Mutating a nanobody against a fungal AA1-like domain

The surface covered by the nanobody lay on an AA1-like domain-containing protein from Pleosporales. It combined strands and loops, offering aromatic rings, an acidic side chain and backbone groups available for hydrogen bonding.

Target sequence: MRFSTALVSLAATLPLVSAVDFNSFNDPQCNGFQEHYHLNPNSKGNLADTRRSFLVNGAQAGCHLKFYTGLNQAPNDGSTLSFTTETDNECYWTSDNRQFRSFGFYCP

Starting nanobody sequence: DVQLVESGGGLVQPGGSLRLSCAASESTFSLRNYAWYRQGPGEQRELVAVINPIGGTYYADSVKGRFTISRDNAKNMVYLLMSNLRPEDTAVYYCNRFRGSPWGQGTQVTVSS

The predicted pose of the binder on its target:
Amino acid sequence: MRFSTALVSLAATLPLVSAVDFNSFNDPQCNGFQEHYHLNPNSKGNLADTRRSFLVNGAQAGCHLKFYTGLNQAPNDGSTLSFTTETDNECYWTSDNRQFRSFGFYCP
Amino acid sequence: DVQLVESGGGLVQPGGSLRLSCAASESTFSLRNYAWYRQGPGEQRELVAVINPIGGTYYADSVKGRFTISRDNAKNMVYLLMSNLRPEDTAVYYCNRFRGSPWGQGTQVTVSS
């Protein structure tokens, strides 16, 4: 007596990566020289140079970006720029013309 | 759609102060950049000030130190406090999303002795 066991094929579903896209800018108000970044959740990194403003152009709900004045996310003492990534085409900068050098993309 | 209604313009003497108000009718107000622009007689519209969702500001050099942009997210309001006004500040002032359209009717500010 033979019973064929149907193998449930494990389709490898690639997880839909919840990424953010943003541009960094030399000047406030998203002006001047810009570079593009595409980040996976919980990514950290250094900007290529000091930057003053950031534009989200690939929003990701439930997450936020944080920018730091030093390399490697330093310092984390209120000298940072932080915002939710829920909305496309909005520009972020600080009034005191602060320059940033590193970032983190944080998702719960 | 977004509706922006400017108010608070008027006639003021040089050195005087005036506060402009902008009522925004949109649910995403707290997430948006807003700006004040102005257009003098025969001139192009120019950026005066910008405020982003987290309170970051920018001012044109011609108004820096004299004008203050602010926002009240609970009331969906943007303000422009103008101090030490000069005749060259005479213009129609417009509120909009930063780099937004279309334009409202604006509010006239006239600085004259």

Residues are numbered sequentially along each chain, not by an antibody scheme. In the starting model, the binder's CDR1 met the target's Glu90 and Cys91. CDR2 lay along target Tyr92, Trp93 and Ser95, also reaching Leu81 and Gln29, while CDR3 met target Gln29 and Asn31.

All structures and binding effects here were computed, and only experiments could confirm them. Every mutation was made in the binder, and each mutant was compared with the template, meaning the best design up to that point.

1. Y58A, in CDR2, was predicted to bind much more tightly and became the template. Tyr58 had packed against the target's Gln29 and Trp93, and alanine kept both partners with only a methyl group. The contacts alone did not explain the gain, though the large ring may have kept the loop from settling comfortably.

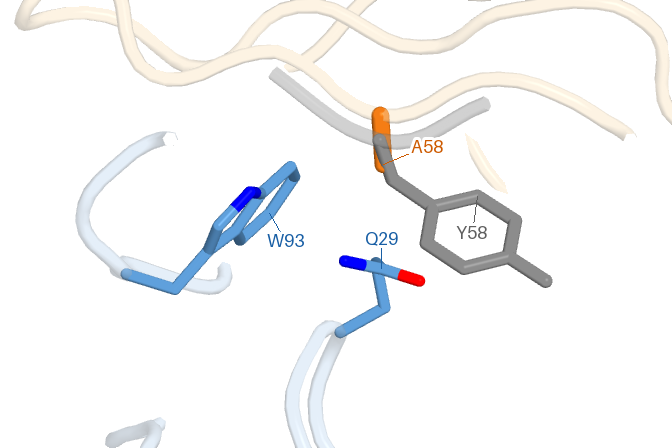
Y58A beside target Gln29 and Trp93, with the old side chain in gray, the new one in orange and target residues in blue. Throughout, dashed lines are the polar contacts of just the one model drawn; only those that persist from model to model count as bonds in the text.

2. R32Y, in CDR1, had a strongly negative predicted effect, and the template was kept. Arg32 had rested against the target's Glu90 and formed a salt bridge with it. The mutant could not be placed reliably on the target, plausibly because a neutral, rigid ring cannot replace a flexible positive side chain beside a carboxylate.

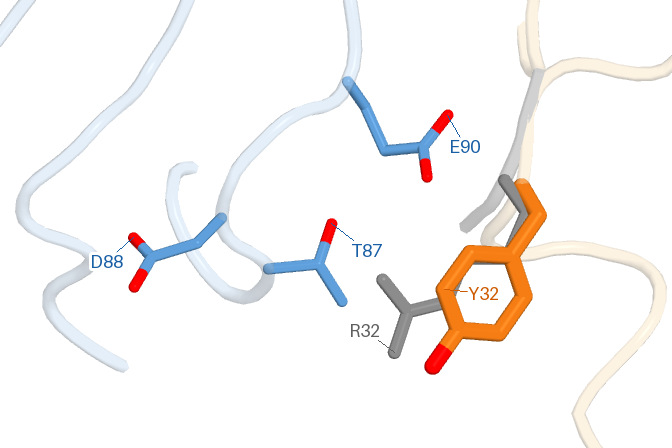
R32Y with target Thr87, Asp88 and Glu90.

3. A58L was predicted to bind much more weakly and was dropped. Ala58 had fitted against target Gln29 and Trp93, whereas leucine left the binding mode uncertain. Size cannot be the whole reason, since the larger tyrosine had been accommodated. A branched side chain may fit this spot worse than a flat ring, with a methyl group easiest of all.

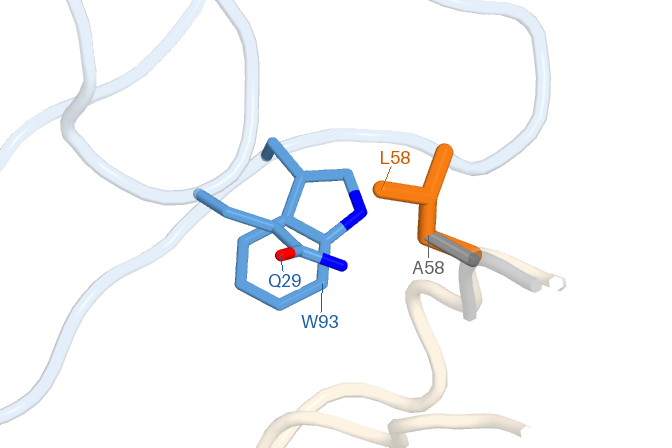
A58L with target Gln29 and Trp93.

4. With N52D, in CDR2, predicted affinity was far lower, so Asn52 stayed. It had packed on the target's Trp93 and hydrogen-bonded to that residue's backbone, but the mutant yielded no dependable model of the complex. Aspartate has nearly the same shape, yet lacks the amide's hydrogen-bond donor and carries a charge that is costly to bury. Either difference could be responsible.

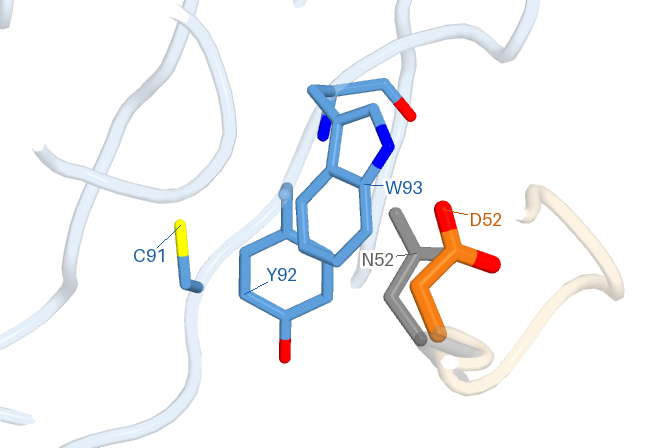
N52D laid onto the template's pose, with target Cys91, Tyr92 and Trp93.

5. V50S, in CDR2, outperformed the template in silico by a wide margin and replaced it, joining Y58A. Val50 had only packed against target Trp93. Serine preserved that contact and added a hydrogen bond to target Gln29, while the binder's Leu31 came to rest on target Glu86. A small hydroxyl side chain seemed well suited to a spot bordered by both a ring and a polar amide.

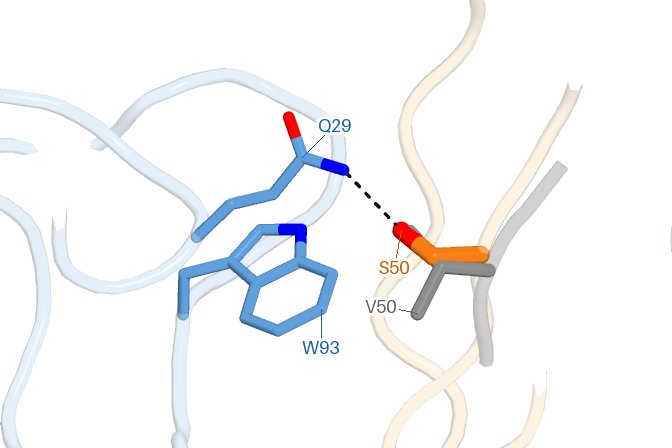
V50S with target Gln29 and Trp93.

6. R32Y, now tested alongside Ser50, was again predicted to bind far worse and was discarded. Arginine's packing and salt bridge with target Glu90 once more gave way to an uncertain placement. The added hydrogen bond in CDR2 apparently could not make up for losing the charge pair in CDR1.

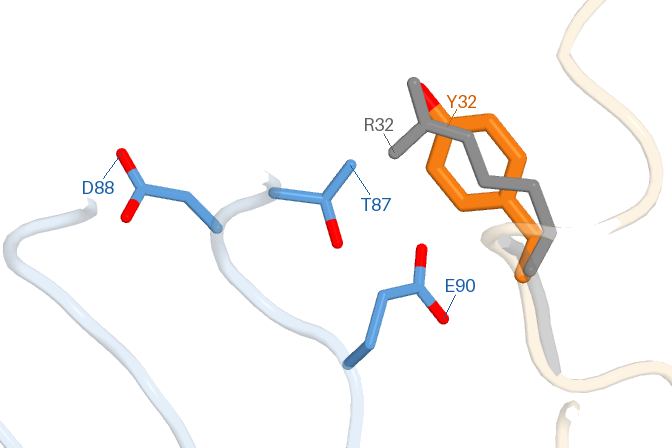
R32Y laid onto the template's pose, with target Thr87, Asp88 and Glu90.

7. For T57F, in CDR2, the predicted effect was negative, and threonine was retained. The backbone of position 57 hydrogen-bonded to target Trp93 and Ser95 in both designs. Threonine's side chain also hydrogen-bonded to Ser95, whereas phenylalanine merely leaned against it. Packing a ring on a small polar residue was probably a poor exchange for that bond.

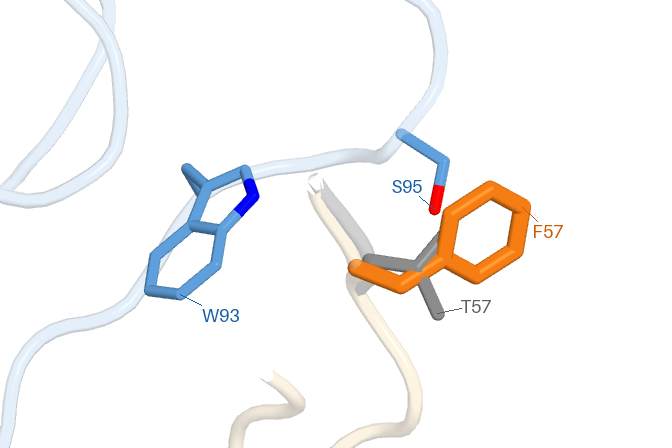
T57F with target Trp93 and Ser95.

8. N52D, repeated in the Ser50 template, underperformed badly in silico and was not kept. Asn52 had still packed on target Trp93 and bonded to its backbone, and aspartate again produced no trustworthy pose. The same result in both backgrounds supported the idea that a neutral amide matters here.

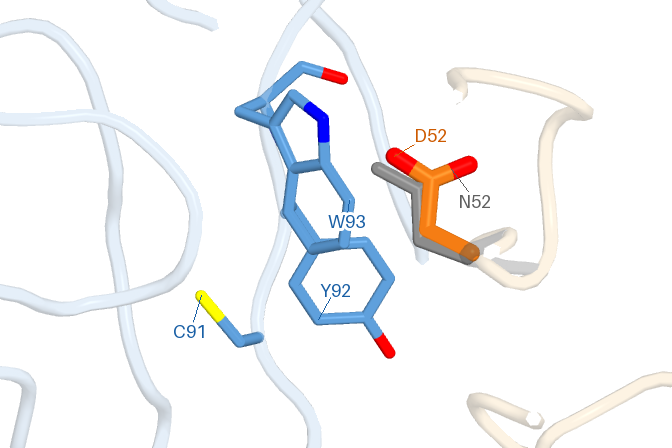
N52D laid onto the template's pose, with target Cys91, Tyr92 and Trp93.

9. F98Y, in CDR3, was predicted to bind more weakly, leaving the template unchanged. Phe98 had packed on target Gln29, and tyrosine did the same while adding a hydrogen bond to that residue's backbone. The contacts therefore did not account for the loss. A hydroxyl must shed water to enter an interface, and the new bond may not have repaid that cost.

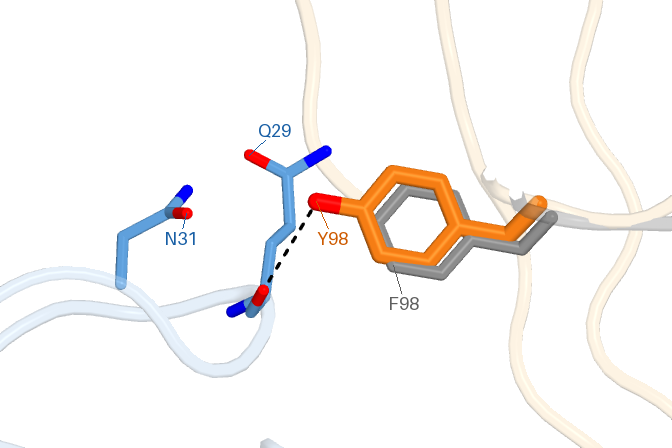
F98Y with target Gln29 and Asn31.

10. N33H, in CDR1, gave a much lower predicted affinity and was set aside. In the template, Asn33 hydrogen-bonded to target Glu90 through both backbone and side chain, and also packed on target Cys91 and bonded to its backbone. Histidine kept only the backbone bond to Glu90 and packed against target Trp93 instead. Its ring was probably too bulky to reproduce the close polar fit.

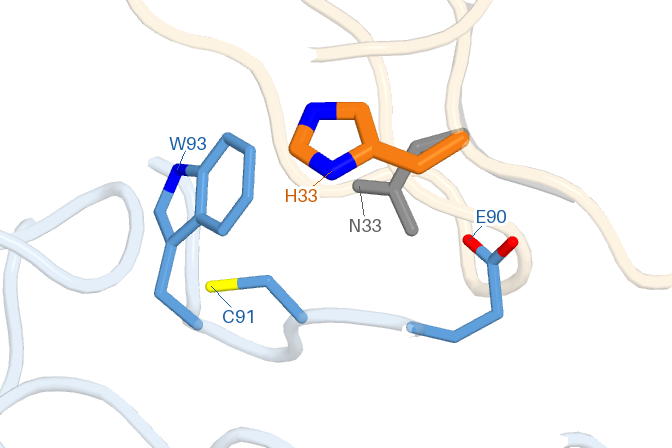
N33H with target Glu90, Cys91 and Trp93.

11. P53V, in CDR2, left predicted affinity about the same and was not adopted. Valine packed on target Tyr92 as proline had. Elsewhere, binder Arg32 gained a hydrogen bond to the backbone of target Asp88, and binder Asn33 packed on Glu90. However, binder Leu31 lost target Glu86 and Thr87, and binder Ile54 lost Tyr92. These changes seemed to cancel, suggesting that either compact nonpolar residue could serve.

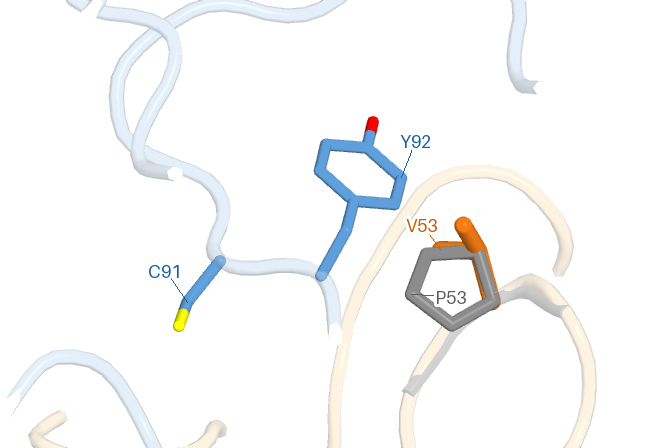
P53V with target Cys91 and Tyr92.

12. G56T, in CDR2, was predicted to bind far worse, so glycine remained. Gly56 had only grazed target Trp93 and Ser95, yet with threonine the complex could not be modelled with confidence. Glycine can adopt backbone angles that other residues resist and needs almost no room, so it may matter even where it contributes little contact.

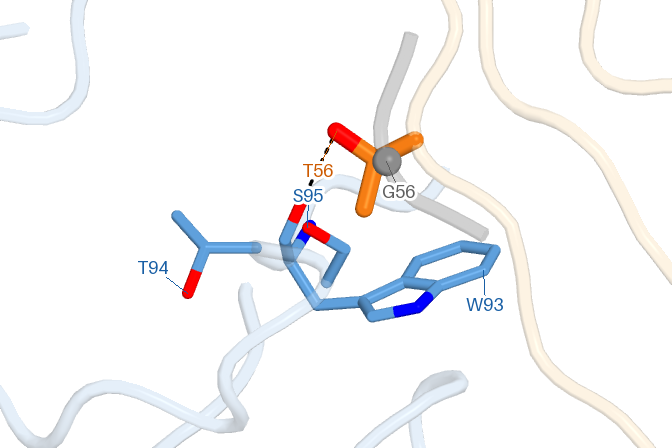
G56T with target Trp93, Thr94 and Ser95.

13. The predicted effect of F98S was strongly negative, and the mutation was dropped. Phenylalanine's packing on target Gln29 disappeared, and serine made no lasting contact. The neighbouring binder residue Arg99 lost its hydrogen bonds to target Asn31 and the Gln29 backbone, packing on target Asn89 instead. The ring may thus help position CDR3, which would fit the milder loss with tyrosine.

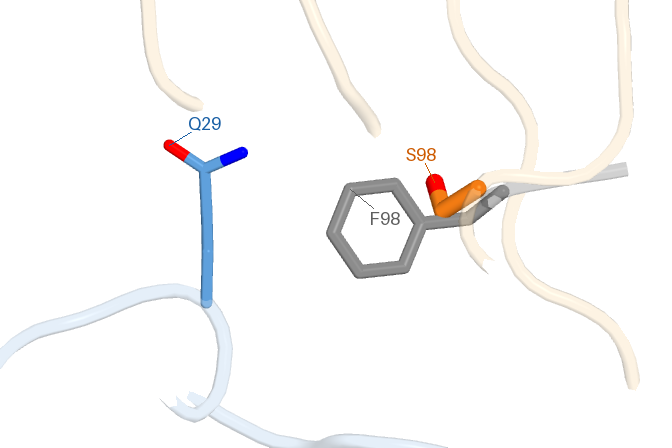
F98S with target Gln29.

14. N33R was predicted to bind much more weakly and did not replace the template. Arginine formed a salt bridge with target Glu90 and packed on it and Thr87, but gave up asparagine's hydrogen bonds to Glu90 and Cys91. The whole binder shifted, and its Leu31, Arg32 and Ser50 lost their packing on target Thr87, Glu90 and Trp93, respectively. As with histidine, a larger side chain appeared to disrupt a close fit, despite the attractive charge.

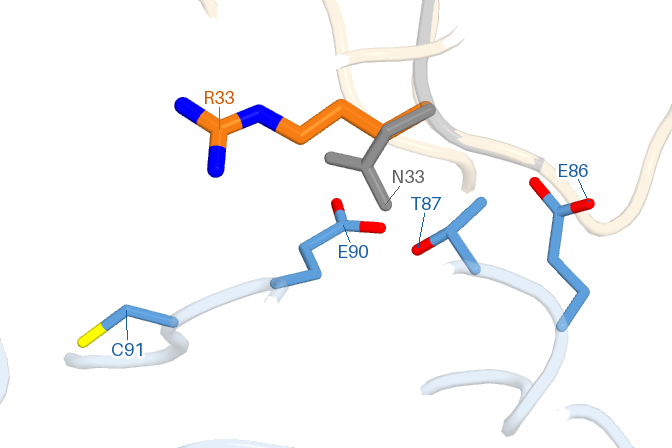
N33R with target Glu86, Thr87, Glu90 and Cys91, the template being laid onto the mutant's pose.

15. G56L fell far short of the template in silico and was discarded. Glycine's faint contact with target Trp93 and Ser95 gave way to an unreliable pose. Leucine branches farther from the backbone than threonine and is wholly nonpolar, so the shared result pointed toward limited room or strain in the loop.

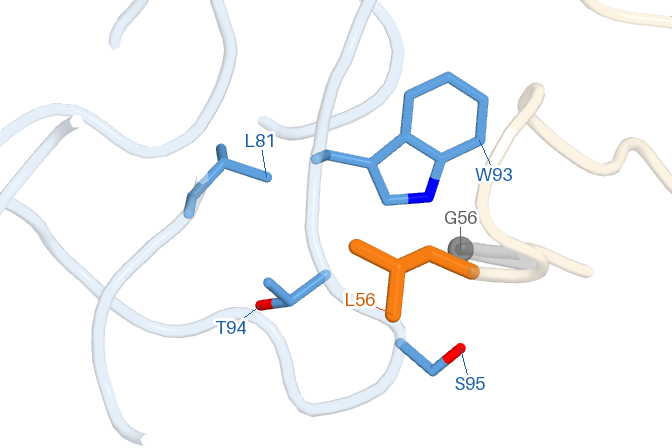
G56L laid onto the template's pose, with target Leu81, Trp93, Thr94 and Ser95.

16. G55K, in CDR2, was predicted to bind about as well as the template, which was kept. Glycine and lysine both only brushed target Ser95, although binder Ile54 lost its packing on target Tyr92. The long charged side chain presumably pointed into solvent. Adjacent glycines could thus differ sharply in their tolerance of mutation.

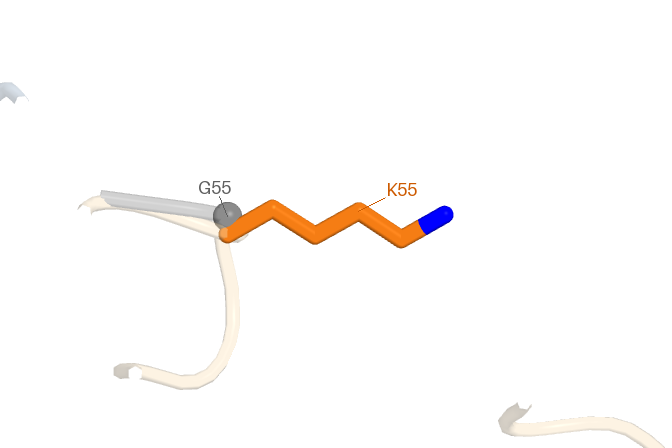
G55K, with no target residue close enough to be drawn.

17. With G56V, predicted affinity was far lower, and the template stood. Where glycine had lightly touched target Trp93 and Ser95, valine left no credible binding mode. Valine resembles threonine with a methyl in place of the hydroxyl, so their matching outcomes implicated shape or backbone preference more than polarity.

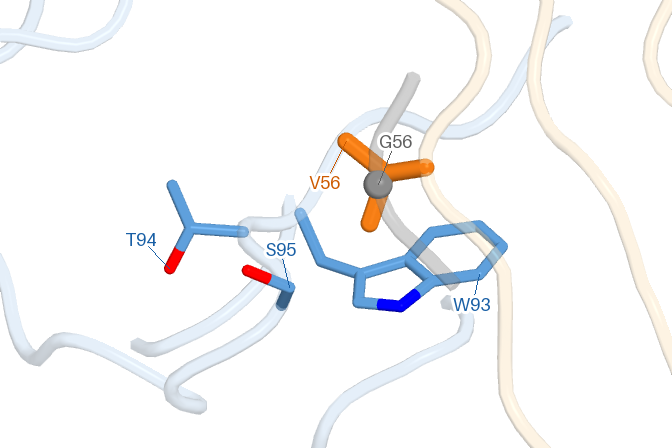
G56V with target Trp93, Thr94 and Ser95.

18. G56D was predicted to bind worse and was not carried forward, though the loss was smaller than with threonine, leucine or valine. Aspartate went well beyond glycine's light touch, packing on target Thr94 and Ser95 and hydrogen-bonding to the backbone and side chain of Ser95. Meanwhile, binder Ile54 lost its packing on target Leu81 and Tyr92. The polar contacts may have partly offset a disturbance of the loop, and aspartate also tolerates glycine-like backbone angles better than those other residues do.

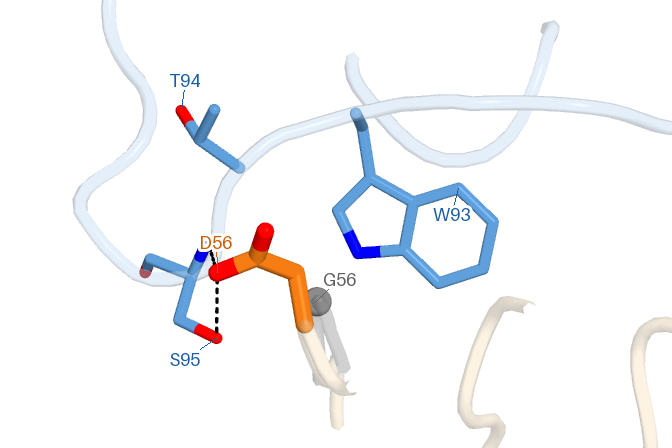
G56D with target Trp93, Thr94 and Ser95.

19. N33S was predicted to bind more tightly and became the template. Serine kept the backbone and side-chain hydrogen bonds to target Glu90 while giving up asparagine's contacts with Cys91. Binder Arg32 traded its packing on Glu90 for packing on target Thr87 and a hydrogen bond to the Asp88 backbone, but retained its salt bridge. Binder Pro53 also gained packing on Glu90. Unlike histidine and arginine, the smaller residue probably let its neighbours settle in while still satisfying the carboxylate.

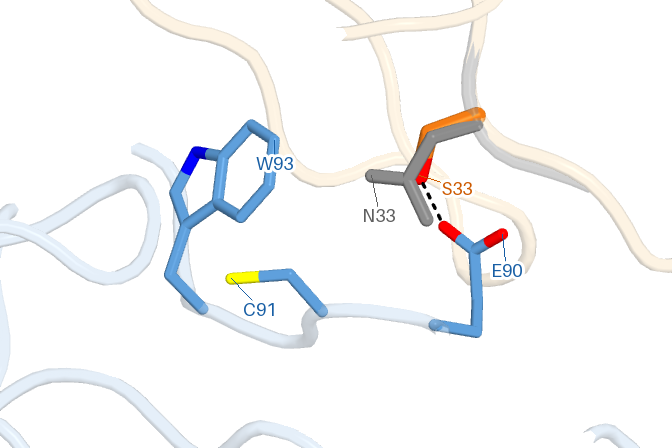
N33S with target Glu90, Cys91 and Trp93.

The best design overall carried Y58A, V50S and N33S, each of which made a side chain smaller. It was predicted to bind much more tightly than the starting nanobody, and its interface was modelled with confidence.

Final nanobody sequence: DVQLVESGGGLVQPGGSLRLSCAASESTFSLRSYAWYRQGPGEQRELVASINPIGGTAYADSVKGRFTISRDNAKNMVYLLMSNLRPEDTAVYYCNRFRGSPWGQGTQVTVSS

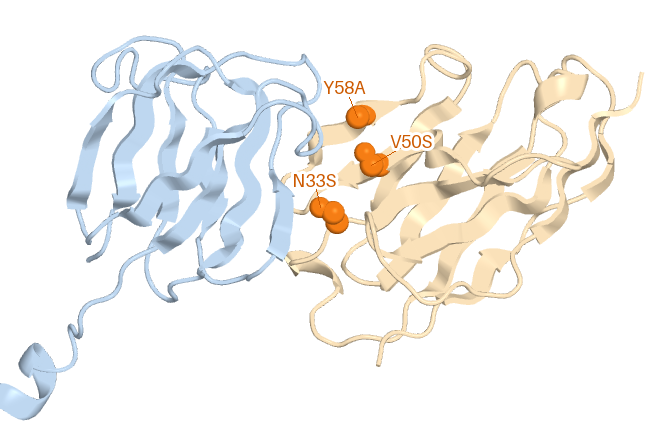
The whole final complex, with the target in pale blue, the binder in pale orange and the side chains that differ from the start as orange spheres.

Around the target's Glu90, the predictions favored a positive arginine at binder position 32 and a small hydrogen-bonding serine at 33. Around target Trp93 and Gln29, they favored serine at 50, a neutral asparagine at 52 and alanine at 58. Target Ser95 was best met by threonine at 57, with glycine before it at 56. Nonpolar residues at binder positions 53 and 54 covered target Tyr92 and Leu81. In CDR3, phenylalanine was preferred at 98 against target Gln29, beside an Arg99 that hydrogen-bonded to the same target loop.

The predictions argued against tyrosine at 32, bulky residues at 33, 57 or 58, a negative charge at 52, tyrosine or serine at 98, and every side chain tried at 56. Valine at 53 and lysine at 55 were tolerated without benefit. On this surface, a new hydrogen bond or salt bridge did not by itself raise predicted affinity, and the favored mutations were compact ones that left the main surrounding interactions in place.